# Fitting a nanobody to a helical surface

A site built largely from leucine, isoleucine and alanine offers few partners for hydrogen bonds, yet this one also holds a tryptophan, a methionine and scattered charges. A binder has to reconcile that mixed chemistry with the shape of the helices beneath it. The target is the Vacuole morphology and inheritance protein 14 domain-containing protein from Rozella allomycis, possibly a single domain of it.

Target sequence: MASEQQVLFKNLSDKLYEKRKIAAIEVERSVKDMWQNRDIAKIKQTIEYLSQEFAFSVFPNSRNGGLIGLAAVAIAMGEVIS

Starting nanobody: QVQLQESGGGLVQPGGSLRLSCAASGSISSILLTGWYRQPPGKQREWVATILSVGFTVYADSVKGRFAISRDNAKNTVYLQMNDLKPEDTAVYYCNAVIEDSESWGQGTQVTVSS

Backbone model:
């Protein structure tokens, strides 16, 4: 069964802009929760997954989704650390 | 455990440039991401830019197009190239590294943009 997180990451590559935007916002919230819970290992796994499975994909929509996801991670971390 | 040391701050005129350095030592292979933050006088610390271990970079809107974050893995150093500096960029600049189990902060370096 695909995890809720895996479904979220696939929505980053959705053809509909509104789904990609919602997914990016939910990635930000998820990463902030991981930081609050001190689950830095899961933040690492999130970065690695988005990088390996999406940003380096041969498919353009997957690459774009990976970059959106990685940007959401970085923005969330910037907000919670500052 | 990672230790960070910022350098490269100073006094510069508006429109000028500075390059900040964040040298890392210790368990540097465990660094997940490195970010630059700044605290203007009398204000809260704010995020400036981040570089992820995978090389991806993201910037706050206020510095986009003027600042560039980069990493030299051979020197274990992250840089912040600051161009077209403005008085509102005046702040103490800090680097932060998120590592496997926690985070680490540098001591900060003062940047003052004034004529």
């Amino acid at each position: 069964m695909a995890s809720e997180q895996q479904v979220l990451f696939k929505n980053l590559s959705d053809k509909l802009y509104e789904k990609r935007k919602i997914a990016a916002i939910e990635v930000e919230r998820s990463v902030k929760d991981m930081w609050q819970n001190r689950d830095i290992a899961k933040i690492k796994q999130t970065i690695e997954y988005l990088s390996q499975e999406f940003a380096f994909s041969v498919f353009p929509n997957s690459r774009n989704g990976g970059l959106i996801g990685l940007a959401a991670v970085a923005i969330a971390m910037g907000e919670v650390i500052s | 455990q990672v230790q960070l040391q910022e350098s490269g701050g100073g006094l510069v005129q508006p429109g000028g440039s500075l390059r900040l350095s964040c040298a890392a030592s210790g368990s540097i292979s465990s660094i997940l991401l490195t970010g630059w933050y700044r605290q203007p006088p009398g204000k809260q610390r704010e995020w400036v830019a981040t570089i992820l271990s995978v090389g991806f970079t993201v910037y706050a809107d206020s510095v986009k197009g003027r600042f560039a974050i980069s990493r030299d893995n051979a020197k274990n150093t992250v840089y912040l190239q600051m161009n077209d500096l403005k008085p509102e960029d005046t702040a103490v600049y800090y680097c932060n590294a998120v590592i496997e189990d926690s985070e680490s902060w540098g001591q900060g370096t003062q940047v003052t943009v004034s004529s």

All structures and outcomes here are computed, and none has been checked by experiment. Numbering is sequential along each chain and follows no antibody scheme. Each round modifies the running best, and its swaps are carried forward only where stated.

## The three binding loops

Problem 1. What does L33Q, in the binder's CDR1, do to the starting design?

Solution. Computed binding goes down sharply. Leu33 rests against target Met77, whereas the glutamine variant cannot be placed reliably. A polar amide is probably a poor partner for the greasy methionine side chain.

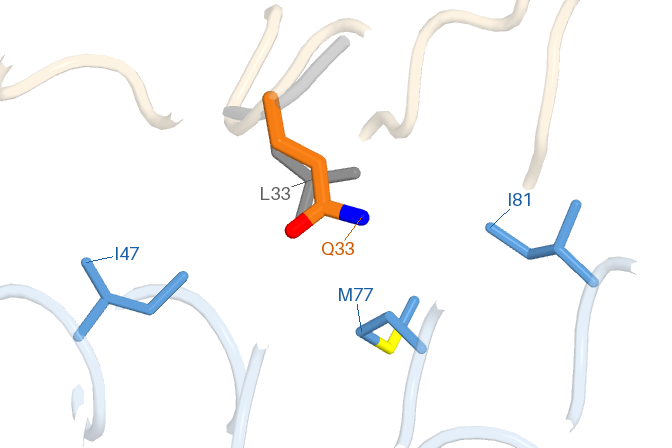
L33Q laid onto the earlier pose, with the old side chain gray, the new one orange, and target Ile47, Met77 and Ile81 blue. Only one of the repeated predictions is pictured each time, with dashes for its possible hydrogen bonds; the text counts only contacts that most of the models share.

Problem 2. How does V98W in CDR3 fare?

Solution. It ranks far worse. Val98 sits against target Trp35 and Ile40, and with tryptophan no trustworthy binding arrangement emerges. Both residues are hydrophobic, so the indole's bulk is the likely trouble.

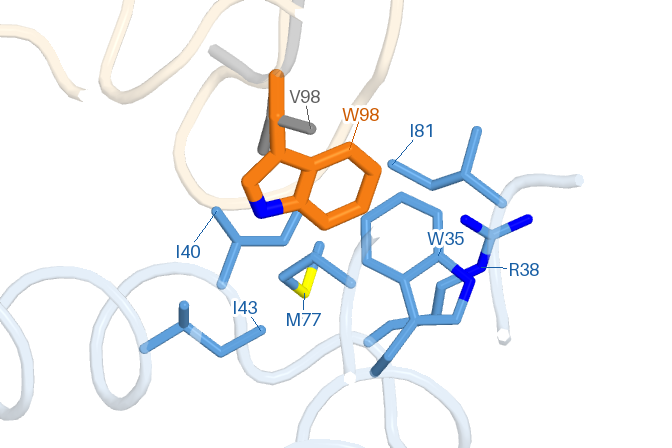
V98W laid onto the earlier pose, near target Trp35, Ile40 and Met77.

Problem 3. What follows from E103S, further along CDR3?

Solution. The predicted effect is positive, and the swap joins the running best. Glu103 lies against target Trp35, which serine only grazes. Since contact shrinks, the benefit may come from no longer holding a carboxylate beside a nonpolar ring.

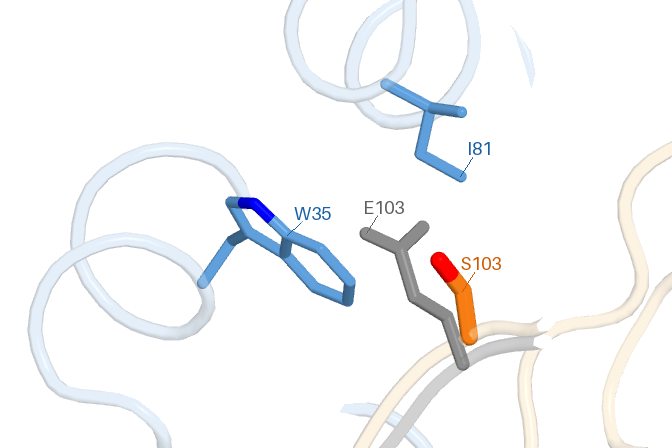
E103S beside target Trp35 and Ile81.

## The CDR2 face

Problem 4. How does the design respond to V58P?

Solution. The swap is predicted to destabilize the complex severely. Val58 covers target Ala71 and Ala74, but the proline variant finds no dependable pose. Proline restricts the backbone and lacks an amide hydrogen, so it may distort this strand.

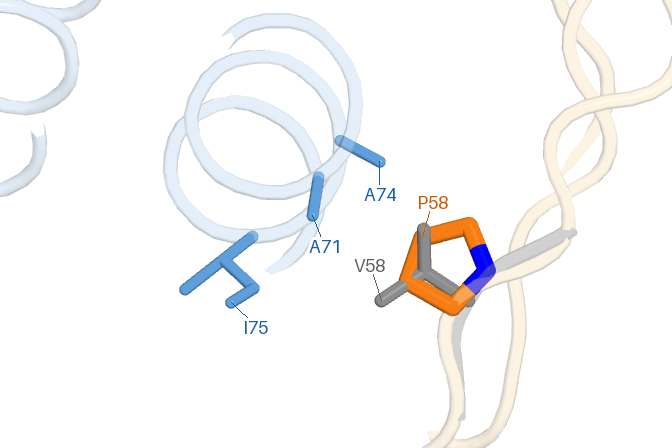
V58P laid onto the earlier pose, facing target Ala71, Ala74 and Ile75.

Problem 5. What comes of T50I+L52Y+F56L?

Solution. The trio underperforms badly in silico. Beforehand, binder Thr50 meets target Ala74, binder Leu52 meets target Leu70, and binder Phe56 spans target Leu67, Leu70 and Ala71. Afterwards the binder's placement is uncertain. Larger residues at 50 and 52 may crowd the helix, but no swap can be blamed alone.

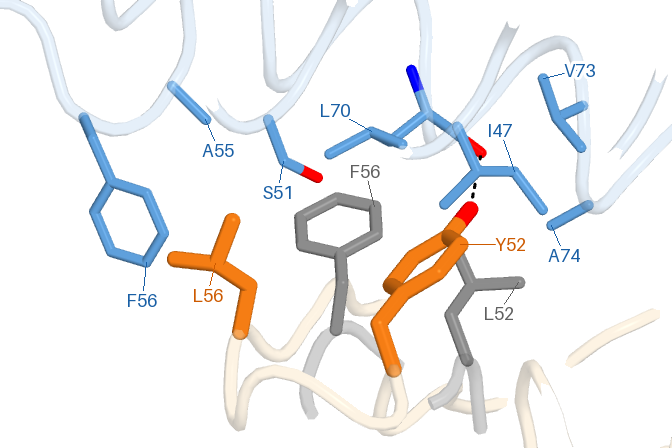
L52Y+F56L among target Ile47, Ser51, Leu70, Val73 and Ala74.

Problem 6. Where does V54E leave the design?

Solution. The predicted effect is strongly negative. Val54 lightly brushes target Ile47 and Ser51, while glutamate keeps no lasting contact and the binder shifts. Even this light contact may leave too little access to water for a charge.

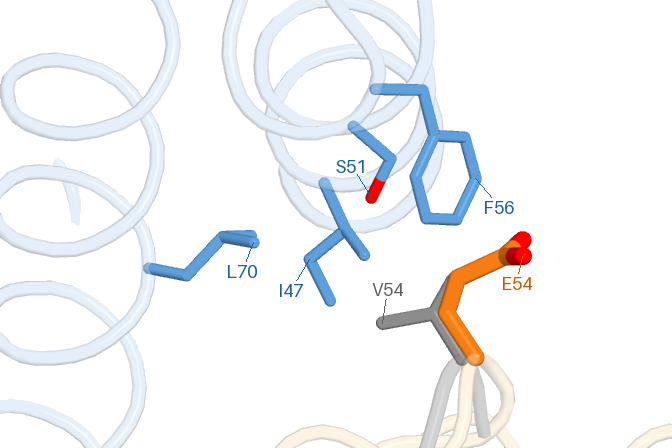
V54E near target Ile47, Ser51 and Leu70.

Problem 7. What happens when F56H exchanges one ring for another?

Solution. Computed binding goes down. Histidine keeps phenylalanine's contacts with target Leu67 and Leu70 but loses target Ala71. Its more polar ring probably suits this hydrocarbon patch less well.

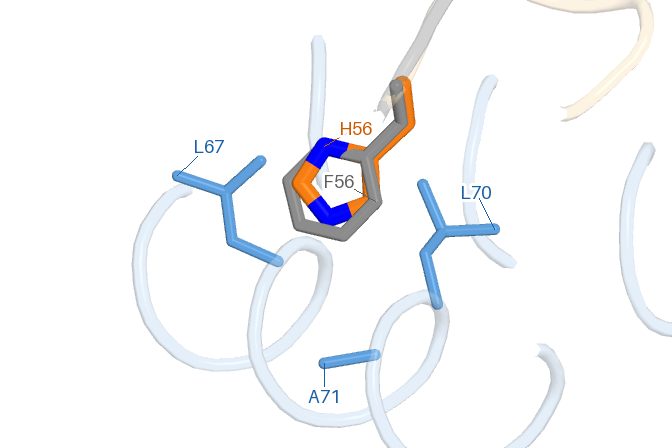
F56H against target Leu67, Leu70 and Ala71.

## The CDR3 edge

Problem 8. What is the effect of S102G?

Solution. The variant ranks better and becomes the running best. Ser102 skims target Trp35 and Ile40; glycine does likewise and also skims target Arg38. Elsewhere, binder Leu32 loses contact with target Lys44. These small changes do not clearly explain the gain.

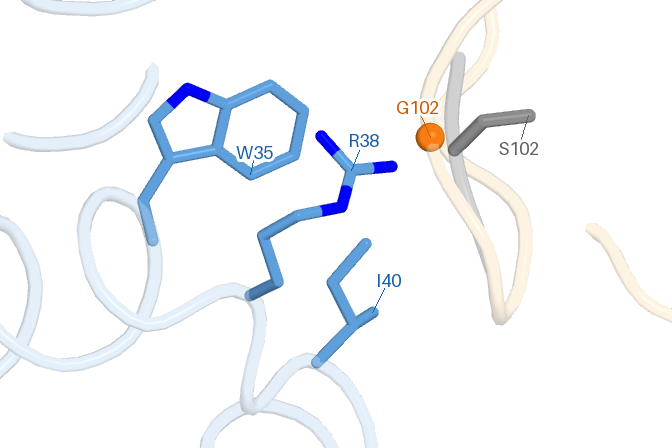
S102G near target Trp35, Arg38 and Ile40.

Problem 9. How does the neighbouring swap D101G compare?

Solution. The predicted effect is neutral. Binder residue 101 hydrogen-bonds to target Arg38 through its backbone in both versions, which may be why the side chain is dispensable. Binder Leu32 regains target Lys44 with no evident benefit.

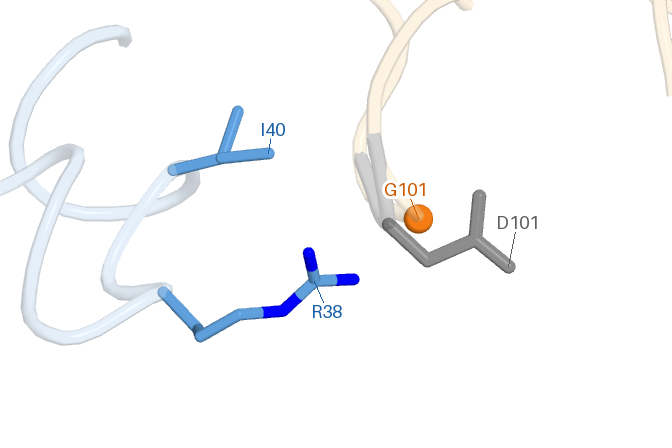
D101G beside target Arg38 and Ile40.

## Across CDR2 and CDR3

Problem 10. What does L52I+I99F+E100I do?

Solution. It underperforms in silico, and the binder adopts a different pose. Binder residue 52 leaves target Ile47 and Leu70 for target Met77. Binder residues 99 and 100 both grazed target Ile40; now Phe99 brushes target Ala71 and Ile100 lies against target Ile75. The added hydrophobic surface may encourage a poorer arrangement, though the swaps cannot be separated.

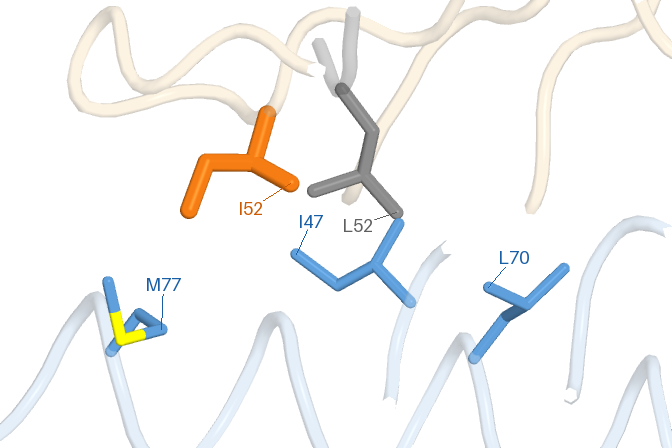
L52I with target Ile47, Leu70 and Met77.

Problem 11. How does F56V in CDR2 turn out?

Solution. Computed binding holds about steady. Valine keeps target Leu70 but gives up target Leu67 and Ala71. Nearby, binder Leu52 trades target Ile47 for Ala74, and binder Val54 loses target Ile47 and Ser51. Set beside the histidine round, this suggests that nonpolar character matters more at position 56 than a ring does.

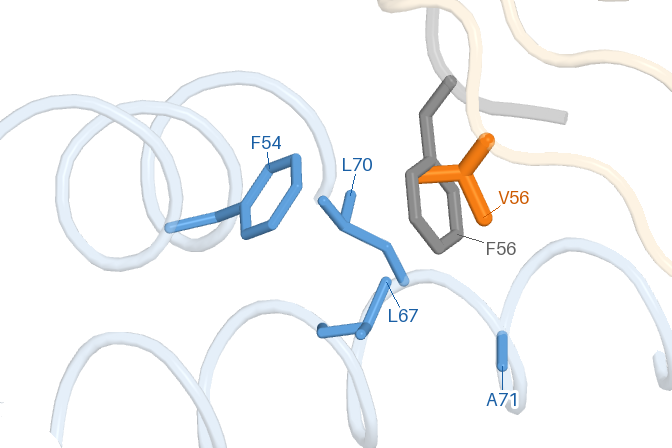
F56V near target Phe54, Leu67, Leu70 and Ala71.

Problem 12. What results from V54G+F56I+E100D?

Solution. The design ranks far worse. Gly54 loses valine's hold on target Ile47 and Ser51 and only grazes the target's own Phe56. Binder Ile56 keeps target Leu67 and Leu70 but not Ala71, and binder residue 100 still skims target Ile40. Because valine is tolerated at 56, the missing side chain at 54 is a plausible cause, though it is not isolated.

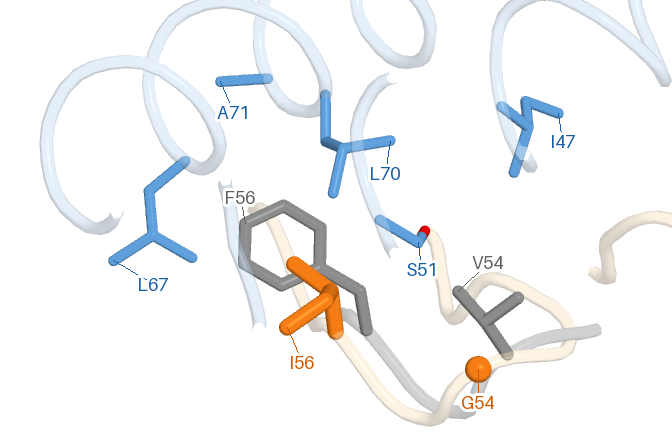
V54G+F56I with target Ile47, Ser51, Leu67, Leu70 and Ala71.

Problem 13. Does I99T in CDR3 change the prediction?

Solution. The ranking is essentially unchanged. Isoleucine and threonine each make only glancing contact with target Ile40, so a hydrophobic side chain seems unnecessary here.

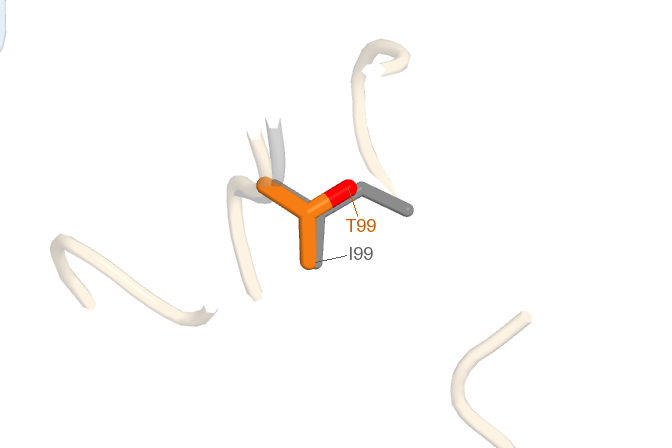
I99T, with no target residue close enough to be drawn.

Problem 14. How does F56V+V58A+I99D fare?

Solution. The combination is predicted to stabilize the complex, and all three swaps enter the running best. Binder Val56 retains target Leu70 and Ala71 while releasing Leu67. Binder residue 58 moves from target Ala71 and Ala74 to Ala74 and Ile75, and binder Asp99 still just brushes target Ile40.

In the binder's framework, Tyr37 gains a hydrogen bond to the backbone of target Gly78, and Trp47 reaches target Glu79. Binder Leu32 regains target Lys44, while binder Leu52 and Asn96 lose target Ile47 and Ile81, respectively. Smaller CDR2 side chains may let the helix settle against the framework, but the credit belongs to the set.

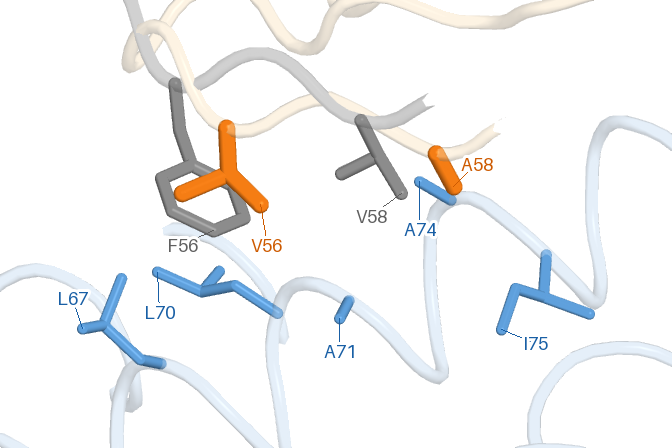
F56V+V58A along target Leu67, Leu70, Ala71, Ala74 and Ile75.

## The CDR3 rim

Problem 15. What does the charge reversal E100R do?

Solution. Computed binding stays about level. Glu100 forms a salt bridge with target Lys44 in the starting design, but in the running best it merely skims target Ile40, as does arginine. With that bridge already absent, there is apparently little to lose.

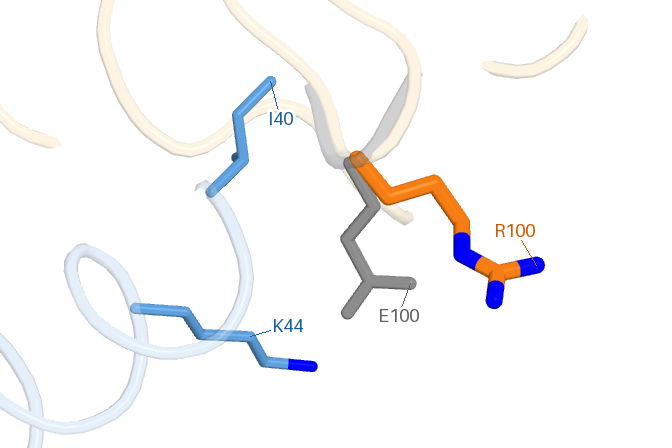
E100R near target Ile40 and Lys44.

Problem 16. What follows when G102A adds a methyl group?

Solution. The variant roughly matches the running best in silico. Alanine keeps a faint contact with target Ile40 and loses the one with target Trp35. The earlier gain at this position may therefore owe more to removing serine's hydroxyl than to glycine's flexibility.

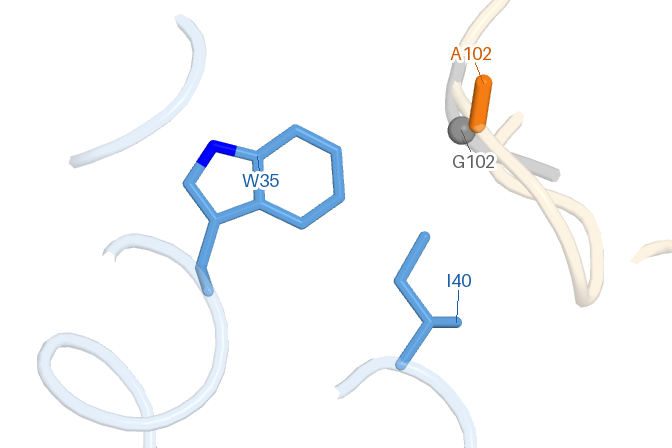
G102A beside target Trp35 and Ile40.

Problem 17. How does S103H compare?

Solution. It ranks about the same, although histidine rests against target Trp35 where serine hardly reaches it. Taken with E103S, this suggests that shedding the acid matters more than the extent of contact.

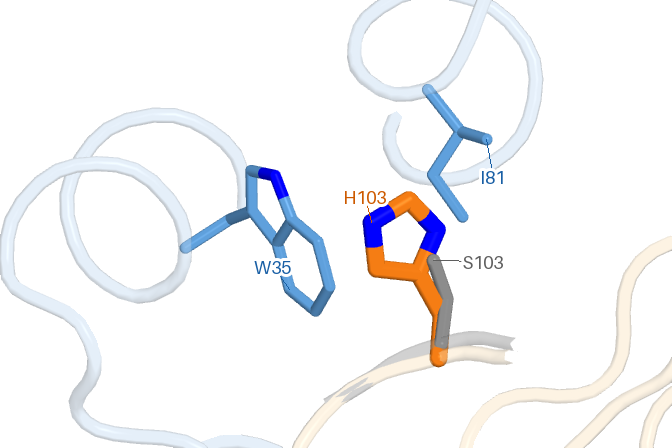
S103H beside target Trp35 and Ile81.

## The hydrophobic centre and its border

Problem 18. What comes of A58V+V98S+E100I, spanning CDR2 and CDR3?

Solution. Computed binding drops steeply. In the running best, binder Ala58 meets target Ala74 and Ile75, binder Val98 meets target Trp35 and Met77, and binder Glu100 grazes target Ile40. The variant has no reliable placement. Earlier designs accommodate Val58, and position 100 accepts arginine, so polar Ser98 is the leading suspect, though it is not tested alone.

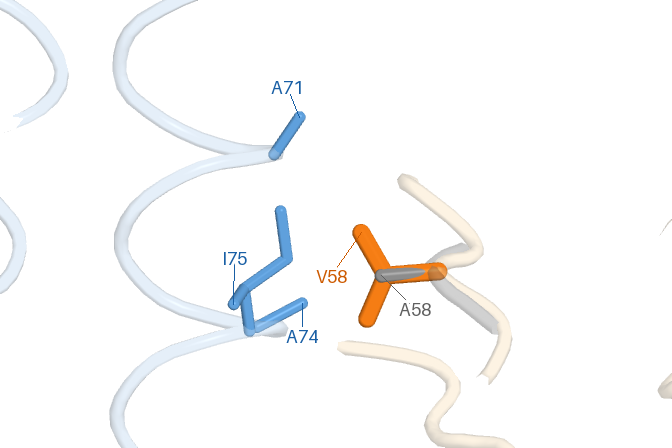
A58V laid onto the earlier pose, facing target Ala71, Ala74 and Ile75.

Problem 19. What does L33I+V56Q+E100M, with a swap in each loop, do?

Solution. The predicted effect is heavily negative, and the binder slides out of position. Binder residue 33 moves from target Met77 to Leu70 and Ala74, and binder residue 56 from target Leu70 and Ala71 to Lys44 and Ile47. Binder Met100 finds no steady partner, and binder Tyr37 no longer rests on target Gly78. Altered branching at 33 or polarity at 56 could each contribute.

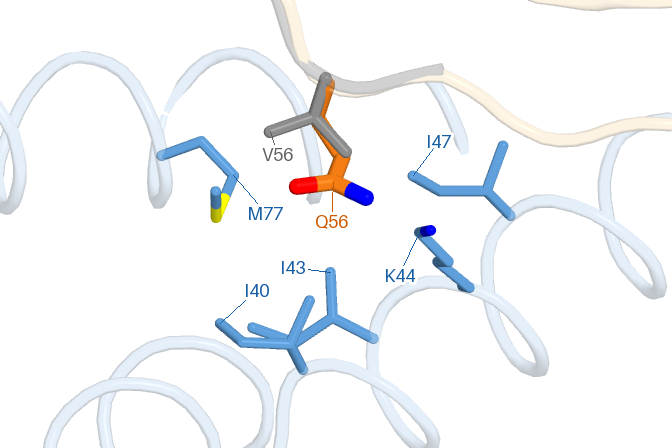
V56Q with the old binder laid onto the new pose, near target Ile40, Lys44 and Ile47.

## The whole interface

The overall best design carries F56V+V58A+I99D+S102G+E103S. It ranks far better than the start, and its interface is predicted with confidence.

Final sequence: QVQLQESGGGLVQPGGSLRLSCAASGSISSILLTGWYRQPPGKQREWVATILSVGVTAYADSVKGRFAISRDNAKNTVYLQMNDLKPEDTAVYYCNAVDEDGSSWGQGTQVTVSS

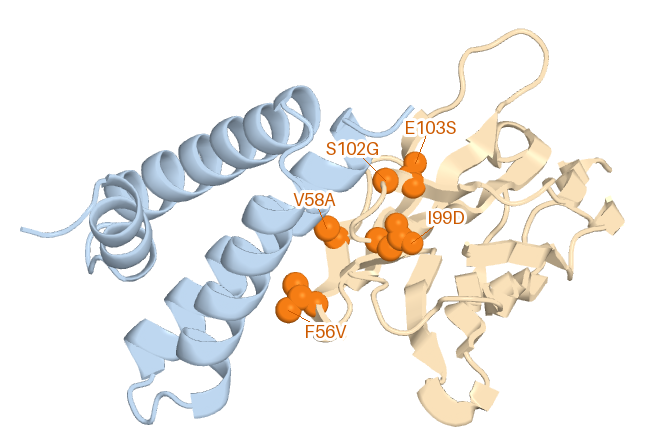
The final complex, with the target pale blue, the binder pale orange and the side chains that differ from the start as orange spheres.

The predictions favor a closely fitted nonpolar surface. Binder Leu33 and Val98 cover target Met77, with Val98 also meeting target Trp35, and both positions appear to need modest aliphatic side chains. In CDR2, Thr50, Leu52, Val54, Val56 and Ala58 line the target helix from Leu70 to Ile75, with compact nonpolar residues favored at 54, 56 and 58. The binder's framework residues Tyr37, Trp47 and Trp105, never swapped, extend the modelled interface to target Gly78, Glu79 and Ile81.

Binder positions 99 to 101 tolerate varied single swaps, while the predictions prefer glycine or alanine at 102 and serine or histidine over glutamate at 103. They disfavor polar side chains at 33 and 56, an acid at 54, proline at 58 and great bulk at 98. Less certainly, they also argue against glycine at 54 and serine at 98.